# Side-chain changes in a nanobody designed against a Prevotellaceae sorting domain protein

The target was the Por secretion system C-terminal sorting domain protein from Prevotellaceae.

Target sequence: MNEIPKSNEAEISFSQNILRITGGVGQVVYIYNVTGVCVMSMRVDSNDKRFDLNLHRGCYIVKVGKTVRKISVY

Starting nanobody (numbered sequentially, as is the target): QVQLVESGGGLVQPGGSLRLSCAASGFSIGDYLTGWYRQAPGKQRELVARFFDDDVIAYADSVKGRFTISGDNAKNTVYLQMNSLKPEDTAVYYCNALDPEYLPDGGTYDYWGQGTQVTVSS

In silico complex, binder last:
Amino acid sequence: MNEIPKSNEAEISFSQNILRITGGVGQVVYIYNVTGVCVMSMRVDSNDKRFDLNLHRGCYIVKVGKTVRKISVY
Amino acid sequence: QVQLVESGGGLVQPGGSLRLSCAASGFSIGDYLTGWYRQAPGKQRELVARFFDDDVIAYADSVKGRFTISGDNAKNTVYLQMNSLKPEDTAVYYCNALDPEYLPDGGTYDYWGQGTQVTVSS
């Protein structure tokens, strides 16, 4: 996403199996499979947090607060 | 009030085609996870196709290459084009919508249509 979120919304980006969350300190990152089942959750403890994901290949939905993005794990 | 209304089911011979429609109201399909599930008699409901952010994000292995999910934001409608139908595709097909804002906050707020019967038989 090239657009900066208004107010307190976290930003989600994903590249090279690194999930990056900016904003959203104190919130939980939830990762869901395509059926909506939560497969992973992680706490955001800094303003620019990076997670190296260990997930099977496929599409997932990442949610932090009201921010939702799809990601593709290769 | 969120509503999903399926149409397009029916009886078709093996090798035939059907197009299912799911007309949505009360939300924009571009904002939700939408998709199709099916349930054959005596079987668990299974995901057929999942659609999010104007793109397909999953197909069941058993339908890949034969079924295509798509959306039309202007008509607020999700489609399932089913080609090369087989007897094992016989099931009730359900449209499903899931608000990503409510992804599991202690419960599910997914919405279901009433279902449309697809029967593939000679």
């Amino acid at each position: 996403m090239n657009e900066i979120p208004k107010s307190n919304e976290a930003e989600i980006s994903f590249s090279q199996n690194i999930l990056r969350i900016t904003g959203g300190v104190g919130q939980v990152v939830y990762i869901y499979n395509v059926t909506g089942v939560c497969v992973m959750s992680m706490r955001v403890d800094s303003n620019d947090k990076r997670f190296d994901l260990n997930l099977h290949r496929g599409c997932y939905i990442v949610k932090v607060g009201k921010t939702v993005r799809k990601i593709s794990v290769y | 009030q969120v509503q999903l209304v399926e149409s397009g089911g029916g009886l078709v011979q093996p090798g035939g085609s059907l197009r299912l429609s799911c007309a949505a109201s009360g939300f924009s399909i571009g904002d939700y996870l939408t998709g199709w599930y099916r349930q054959a008699p005596g079987k668990q409901r299974e995901l057929v196709a999942r659609f999010f952010d104007d793109d397909v994000i999953a197909y069941a292995d058993s339908v890949k290459g034969r079924f295509t999910i798509s959306g039309d934001n202007a008509k607020n409608t999700v489609y399932l084009q089913m080609n090369s139908l087989k007897p094992e595709d016989t099931a009730v097909y359900y449209c499903n919508a899931l608000d990503p804002e409510y992804l599991p906050d202690g419960g599910t707020y997914d919405y279901w249509g009433q279902g449309t019967q697809v029967t593939v038989s000679s």

Nothing here rests on a binding measurement, and every structure and outcome is a prediction.

1. The first variant was p.Leu33Ile/p.Pro100Trp/p.Glu101Ile. In the binder, Leu33 of CDR1 lay against target Ile61, while in CDR3 Pro100 rested on target Val68 and Glu101 made a backbone hydrogen bond with target Lys63. It scored below the starting design and could not be placed reliably on the target. Exchanging a compact, rigid proline for bulky tryptophan may have distorted the loop, although either isoleucine could have contributed.

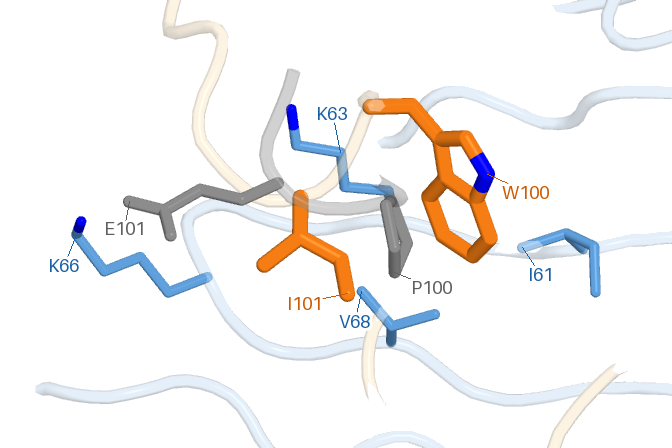
Binder changes p.Pro100Trp/p.Glu101Ile beside target Ile61, Lys63, Lys66 and Val68, with old side chains gray, new ones orange and target residues blue. Here and below, any dashes link polar atoms that lie close in one sampled model; the discussion ignores those that don't recur across predictions.

2. In CDR2, p.Phe52Asp/p.Asp53Glu/p.Ile57Asn replaced a phenylalanine covering target Ile61, Val68 and Lys70, an aspartate against Lys70, and an isoleucine touching target Val34 and Cys59. The result was a predicted loss. No dependable binding mode emerged, plausibly because polar groups at 52 and 57 suited this largely hydrophobic patch poorly.

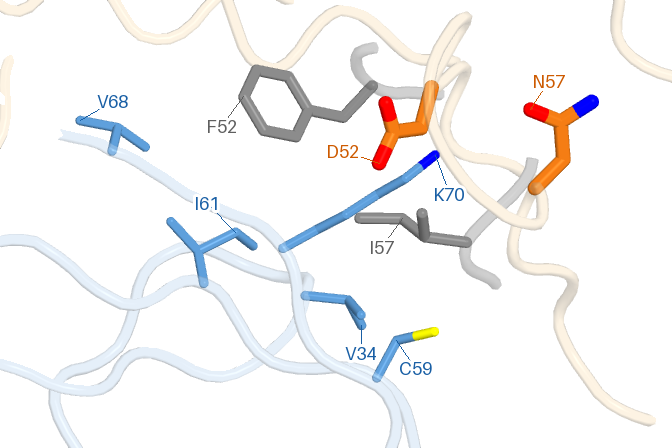
Changes p.Phe52Asp/p.Ile57Asn, laid onto the earlier pose, with target Val34, Cys59, Ile61, Val68 and Lys70.

3. The changes p.Val56Pro/p.Tyr102Leu affected a CDR2 valine with no lasting target contact and a CDR3 tyrosine that grazed target Lys63. This variant came out ahead in the prediction and became the working design. Pro56 stayed clear of the target and Leu102 still only brushed Lys63, so their contacts did not explain the gain. Proline may have stiffened CDR2 in a useful shape.

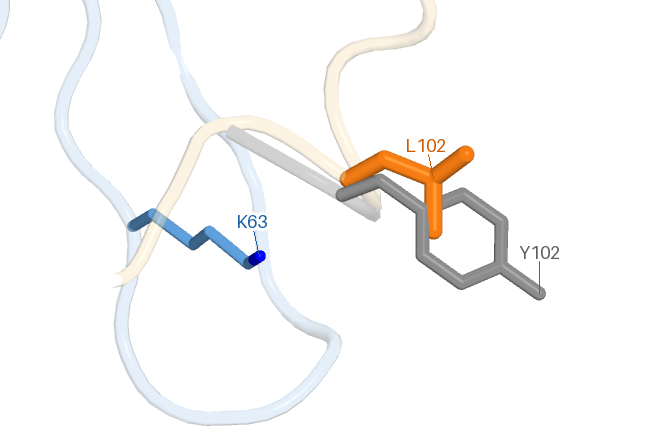
Change p.Tyr102Leu beside target Lys63.

4. Variant p.Leu102Val/p.Leu103Val shortened adjacent CDR3 leucines. Leu102 was marginal to the interface, whereas Leu103 now lay against target Tyr32 and Gly36 and made a backbone hydrogen bond with Lys63. It scored below the working design. Val102 remained marginal, and Val103 merely skimmed target Tyr30, Tyr32 and Lys63, without the hydrogen bond. Valine, short and branched near the backbone, probably lacked the reach needed at 103.

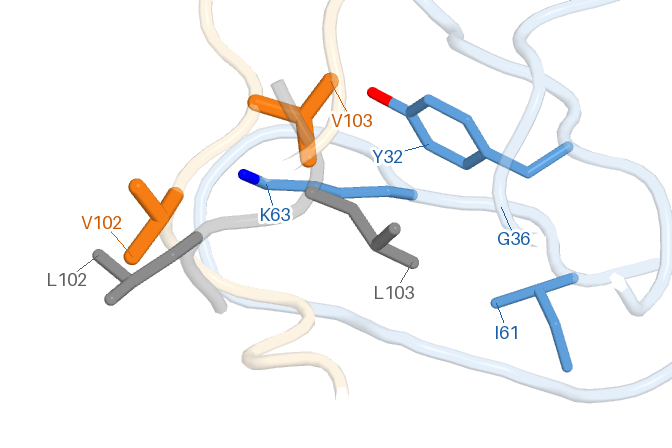
Changes p.Leu102Val/p.Leu103Val with target Tyr32, Gly36, Ile61 and Lys63.

5. In p.Arg50Lys/p.Asp55Ile/p.Leu103Phe, the same Leu103 was changed along with CDR2 residues Arg50, which touched target Val34 and hydrogen-bonded to its backbone, and Asp55, which formed a salt bridge with target Lys70. A large predicted loss followed, and the binder's placement became uncertain. Isoleucine cannot form that salt bridge, and lysine lacks arginine's broad hydrogen-bonding group, but neither effect was separable from that of the bulkier Phe103.

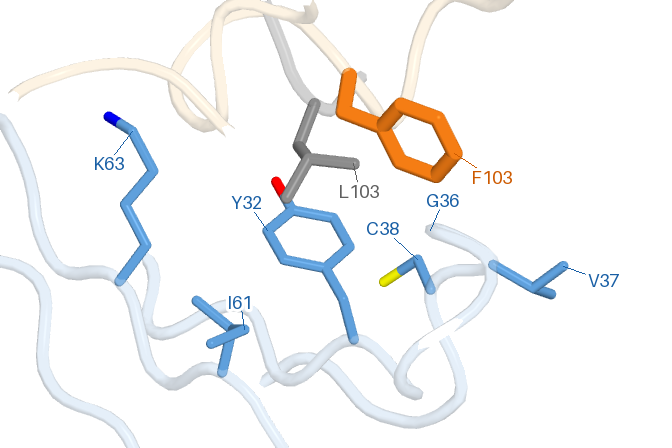
Change p.Leu103Phe with target Tyr32, Gly36, Val37, Cys38, Ile61 and Lys63.

6. Next, p.Ile57Leu/p.Leu103Val altered the binder's contact with target Val34 and Cys59 together with its contact with Tyr32 and Gly36. The variant came out far behind in the prediction, with no trustworthy pose. Val103 had appeared in the milder loss of variant 4, which suggested that shape, as well as hydrophobicity, mattered at 57.

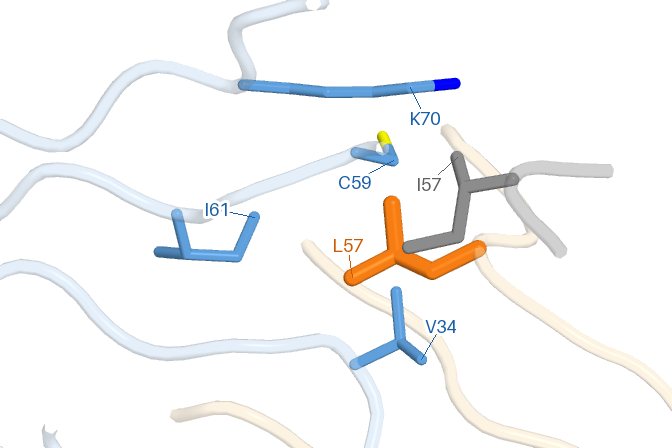
Change p.Ile57Leu with target Val34, Cys59, Ile61 and Lys70.

7. The CDR3 variant p.Glu101Ser/p.Leu103Glu/p.Tyr109Arg replaced Glu101, whose backbone bonded to target Lys63, Leu103, which lay on target Tyr32 and Gly36, and Tyr109, which had no stable contact. It brought a large predicted gain and became the working design. Ser101 kept the backbone bond, Glu103 settled against target Tyr30, and Arg109 lay on Tyr32 while hydrogen-bonding to the backbone of Gly36. Elsewhere, binder Leu98 met Gly36, the Leu102 backbone bonded to Tyr32, and Asp53 gained a salt bridge with target Lys70. Arginine can both stack on an aromatic ring and donate to a carbonyl, which may have anchored the loop, but the gain could not be assigned to one change.

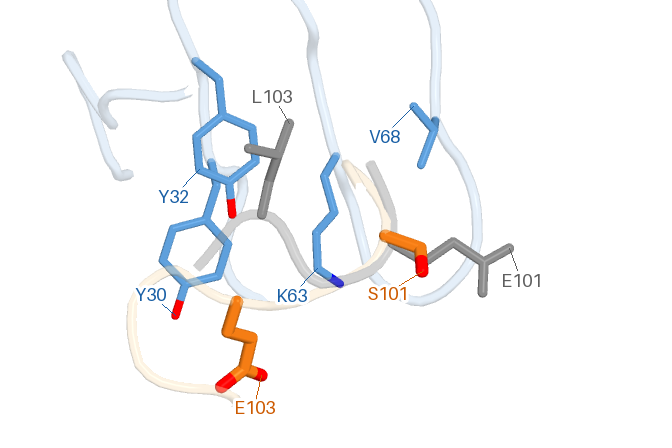
Changes p.Glu101Ser/p.Leu103Glu, with the old binder laid onto the new pose, beside target Tyr30, Tyr32, Lys63 and Val68.

8. Of the residues changed in p.Ile29Val/p.Asp55Glu/p.Gly107Ser, only Asp55 held a steady contact, its salt bridge with target Lys70. The variant scored far below the working design. Glu55 kept the bridge and binder Leu102 gained packing on target Tyr32, but binder Phe52 and Asp53 lost their backbone hydrogen bonds with Lys70, and Asp53 its packing there. The longer acid may have pushed CDR2 out of position.

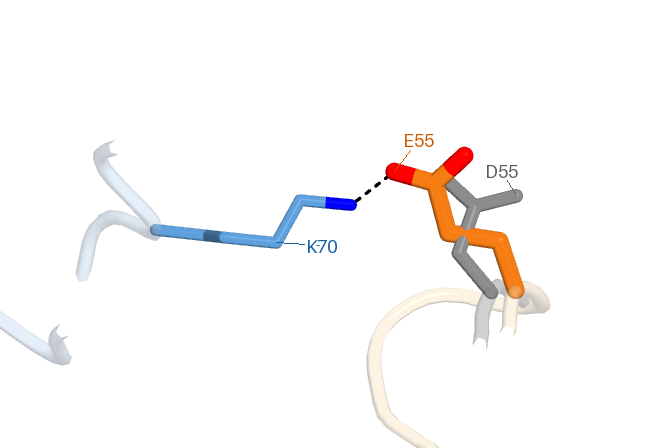
Change p.Asp55Glu beside target Lys70.

9. Variant p.Asp53Tyr/p.Ser101Gln/p.Leu102Asp replaced an aspartate paired with target Lys70 and residues whose backbones bonded to target Lys63 and Tyr32, respectively. The predicted loss was large, and no reliable complex was obtained. Tyrosine removed a charge complementary to Lys70, and the other changes may have unsettled the CDR3 backbone.

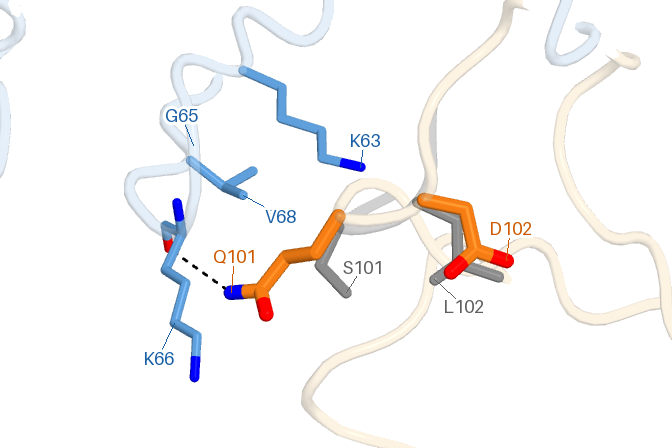
Changes p.Ser101Gln/p.Leu102Asp with target Lys63, Gly65, Lys66 and Val68.

10. Neither residue changed in p.Gly30Ser/p.Asp110Asn, in CDR1 and CDR3 respectively, was in regular contact with the target. The variant came out about level in the prediction and was not adopted. Ser30 and Asn110 also stayed off the interface, which probably explained the tolerance.

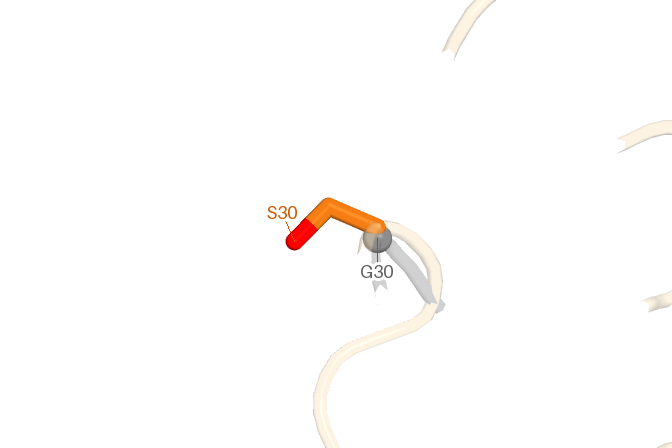
Change p.Gly30Ser, with no target residue near enough to draw.

11. The pair p.Ile29Val/p.Asp55Glu revisited the noncontacting Ile29 and the Asp55 bridge to target Lys70, this time retaining Gly107. It scored below the working design, though less severely than variant 8. Glu55 bridged to Lys70 and lay against it, yet the backbone bonds from binder Phe52 and Asp53 again disappeared. This recurrence suggested that side-chain length mattered at 55, although an indirect effect of Val29 remained possible.

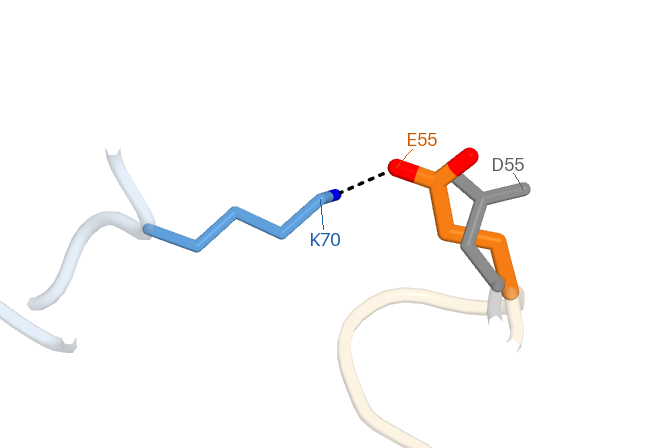
Change p.Asp55Glu next to target Lys70.

12. In p.Leu33Tyr/p.Phe52Asn/p.Leu98Ile, the original residues touched target Ile61 (Leu33), Ile61, Val68 and Lys70 (Phe52), and Gly36 (Leu98). The prediction put this variant far behind, without a well-defined pose. As in variant 2, a small polar residue at 52 probably left the hydrophobic patch poorly covered, and Tyr33 may have crowded Ile61.

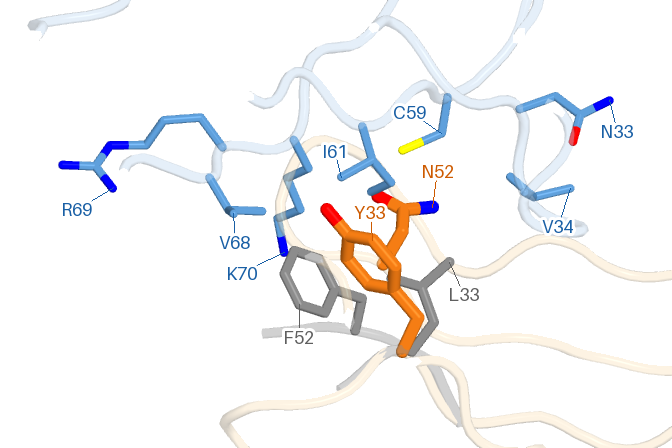
Changes p.Leu33Tyr/p.Phe52Asn, laid onto the earlier pose, with target Asn33, Val34, Cys59, Ile61, Val68, Arg69 and Lys70.

13. The changes p.Gly107Ser/p.Thr108Asn fell in a stretch of CDR3 without persistent target contacts. There was no appreciable predicted gain or loss, and the working design was kept. The new residues also stayed clear, while binder Asp53 lost its salt bridge with target Lys70, suggesting that this bridge was dispensable. Ser107 thus appeared tolerable here, although it had accompanied the deeper loss in variant 8.

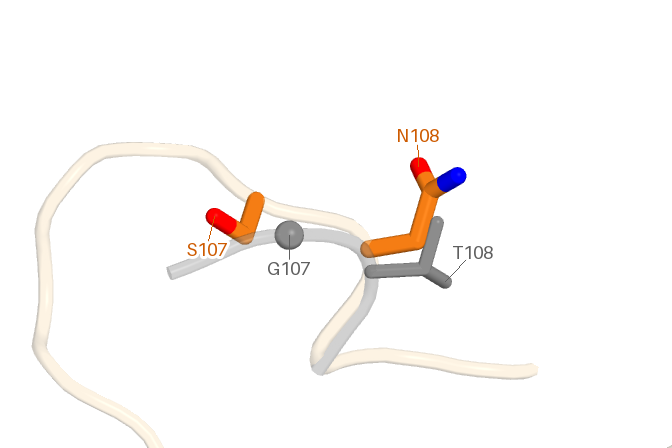
Changes p.Gly107Ser/p.Thr108Asn, with no target residue close enough to show.

14. Variant p.Ile57Lys/p.Leu98His replaced aliphatic residues lying against target Val34 and Cys59 (Ile57) and Gly36 (Leu98). It scored far below the working design and had no credible placement. Lysine would bring positive charge to a nonpolar patch near target Lys70, and histidine might fit poorly against the exposed backbone of a glycine.

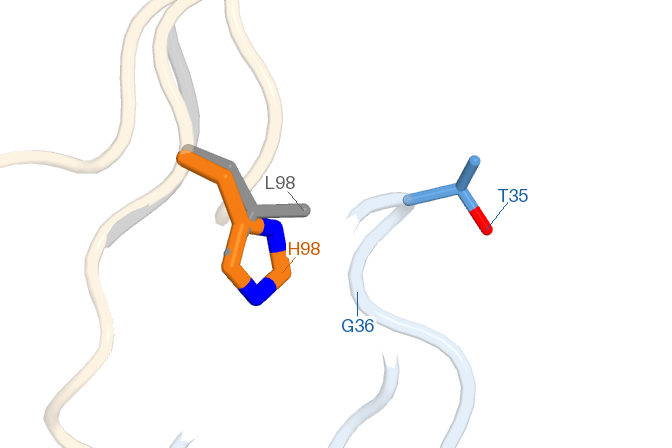
Change p.Leu98His, laid onto the earlier pose, with target Thr35 and Gly36.

15. Within CDR3, p.Leu102Arg/p.Glu103Val/p.Arg109Phe changed residues that respectively bonded to target Tyr32 through the backbone, touched Tyr30, and engaged Tyr32 and Gly36. A large predicted loss resulted, leaving the binding mode unresolved. Phenylalanine cannot donate arginine's side-chain hydrogen bond, and adding a positive charge while removing an acid may have been unfavorable near target Lys63.

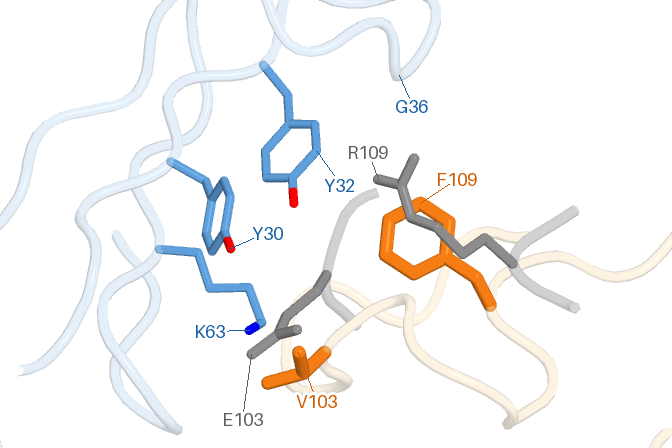
Changes p.Glu103Val/p.Arg109Phe with target Tyr30, Tyr32, Gly36 and Lys63.

16. In p.Phe52Leu/p.Leu102Gln/p.Arg109Tyr, the binder's ring over target Ile61, Val68 and Lys70 was replaced, along with Leu102 and Arg109, both in contact with target Tyr32. This variant came out far behind in the prediction and could not be positioned with confidence. Leucine may have covered too little of the patch, and the restored tyrosine had made no stable contact in the earlier design.

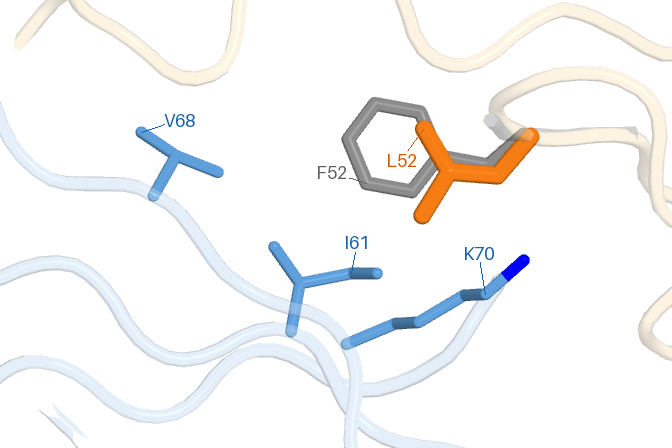
Change p.Phe52Leu, laid onto the earlier pose, with target Ile61, Val68 and Lys70.

17. Variant p.Leu102Met/p.Glu103Asp altered the residue whose backbone bonded to target Tyr32 and the acid lying against target Tyr30. It scored about the same as the working design, which was retained. Met102 preserved the backbone bond, and Asp103 kept the Tyr30 contact while adding a salt bridge with target Lys63. An exposed ion pair may gain little over contact with water, which could explain the level result.

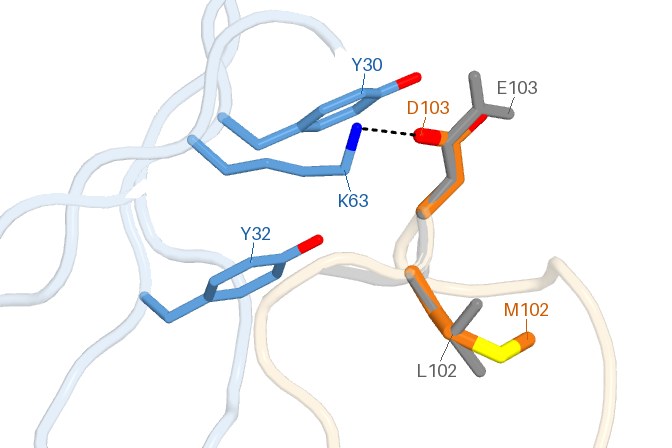
Changes p.Leu102Met/p.Glu103Asp with target Tyr30, Tyr32 and Lys63.

The best design overall was variant 7, carrying p.Val56Pro/p.Glu101Ser/p.Tyr102Leu/p.Leu103Glu/p.Tyr109Arg. It scored far above the starting design, although its predicted interface was only moderately confident.

Final nanobody: QVQLVESGGGLVQPGGSLRLSCAASGFSIGDYLTGWYRQAPGKQRELVARFFDDDPIAYADSVKGRFTISGDNAKNTVYLQMNSLKPEDTAVYYCNALDPSLEPDGGTRDYWGQGTQVTVSS

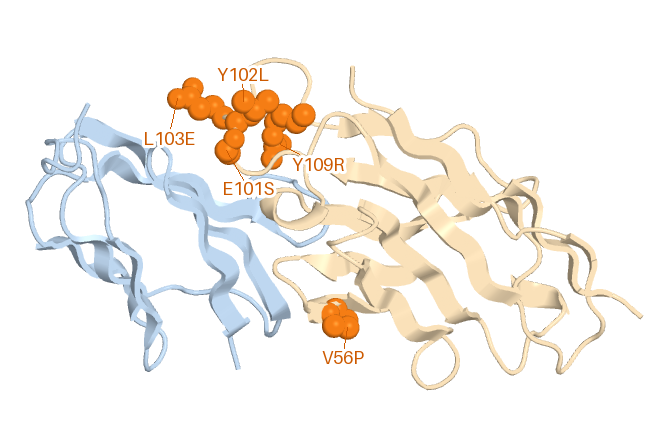
The whole final complex, with the target pale blue, the binder pale orange and side chains differing from the start as orange spheres.

Because changes were always made in groups, the preferences at single positions remained inferences. The predictions favored hydrophobic cover of target Val34, Cys59, Ile61 and Val68, supplied mainly by binder Leu33, an aromatic Phe52, a branched Ile57 and a compact Pro100. They favored keeping binder Arg50 against the Val34 backbone, and short acids at 53 and 55 around target Lys70, with the backbone bonds of residues 52 and 53 intact. In CDR3, the favored arrangement placed Leu98 on target Gly36, Ser101 by Lys63, leucine or methionine at 102 by Tyr32, either acid at 103 against Tyr30, and Arg109 across Tyr32 and Gly36.

The predictions argued against polar or reshaped side chains at binder positions 52 and 57, a longer acid at 55, valine at 103 and aromatic replacements for Arg109. Modest changes at 30, 107, 108 and 110 offered no predicted benefit, and an added salt bridge was no assurance of one.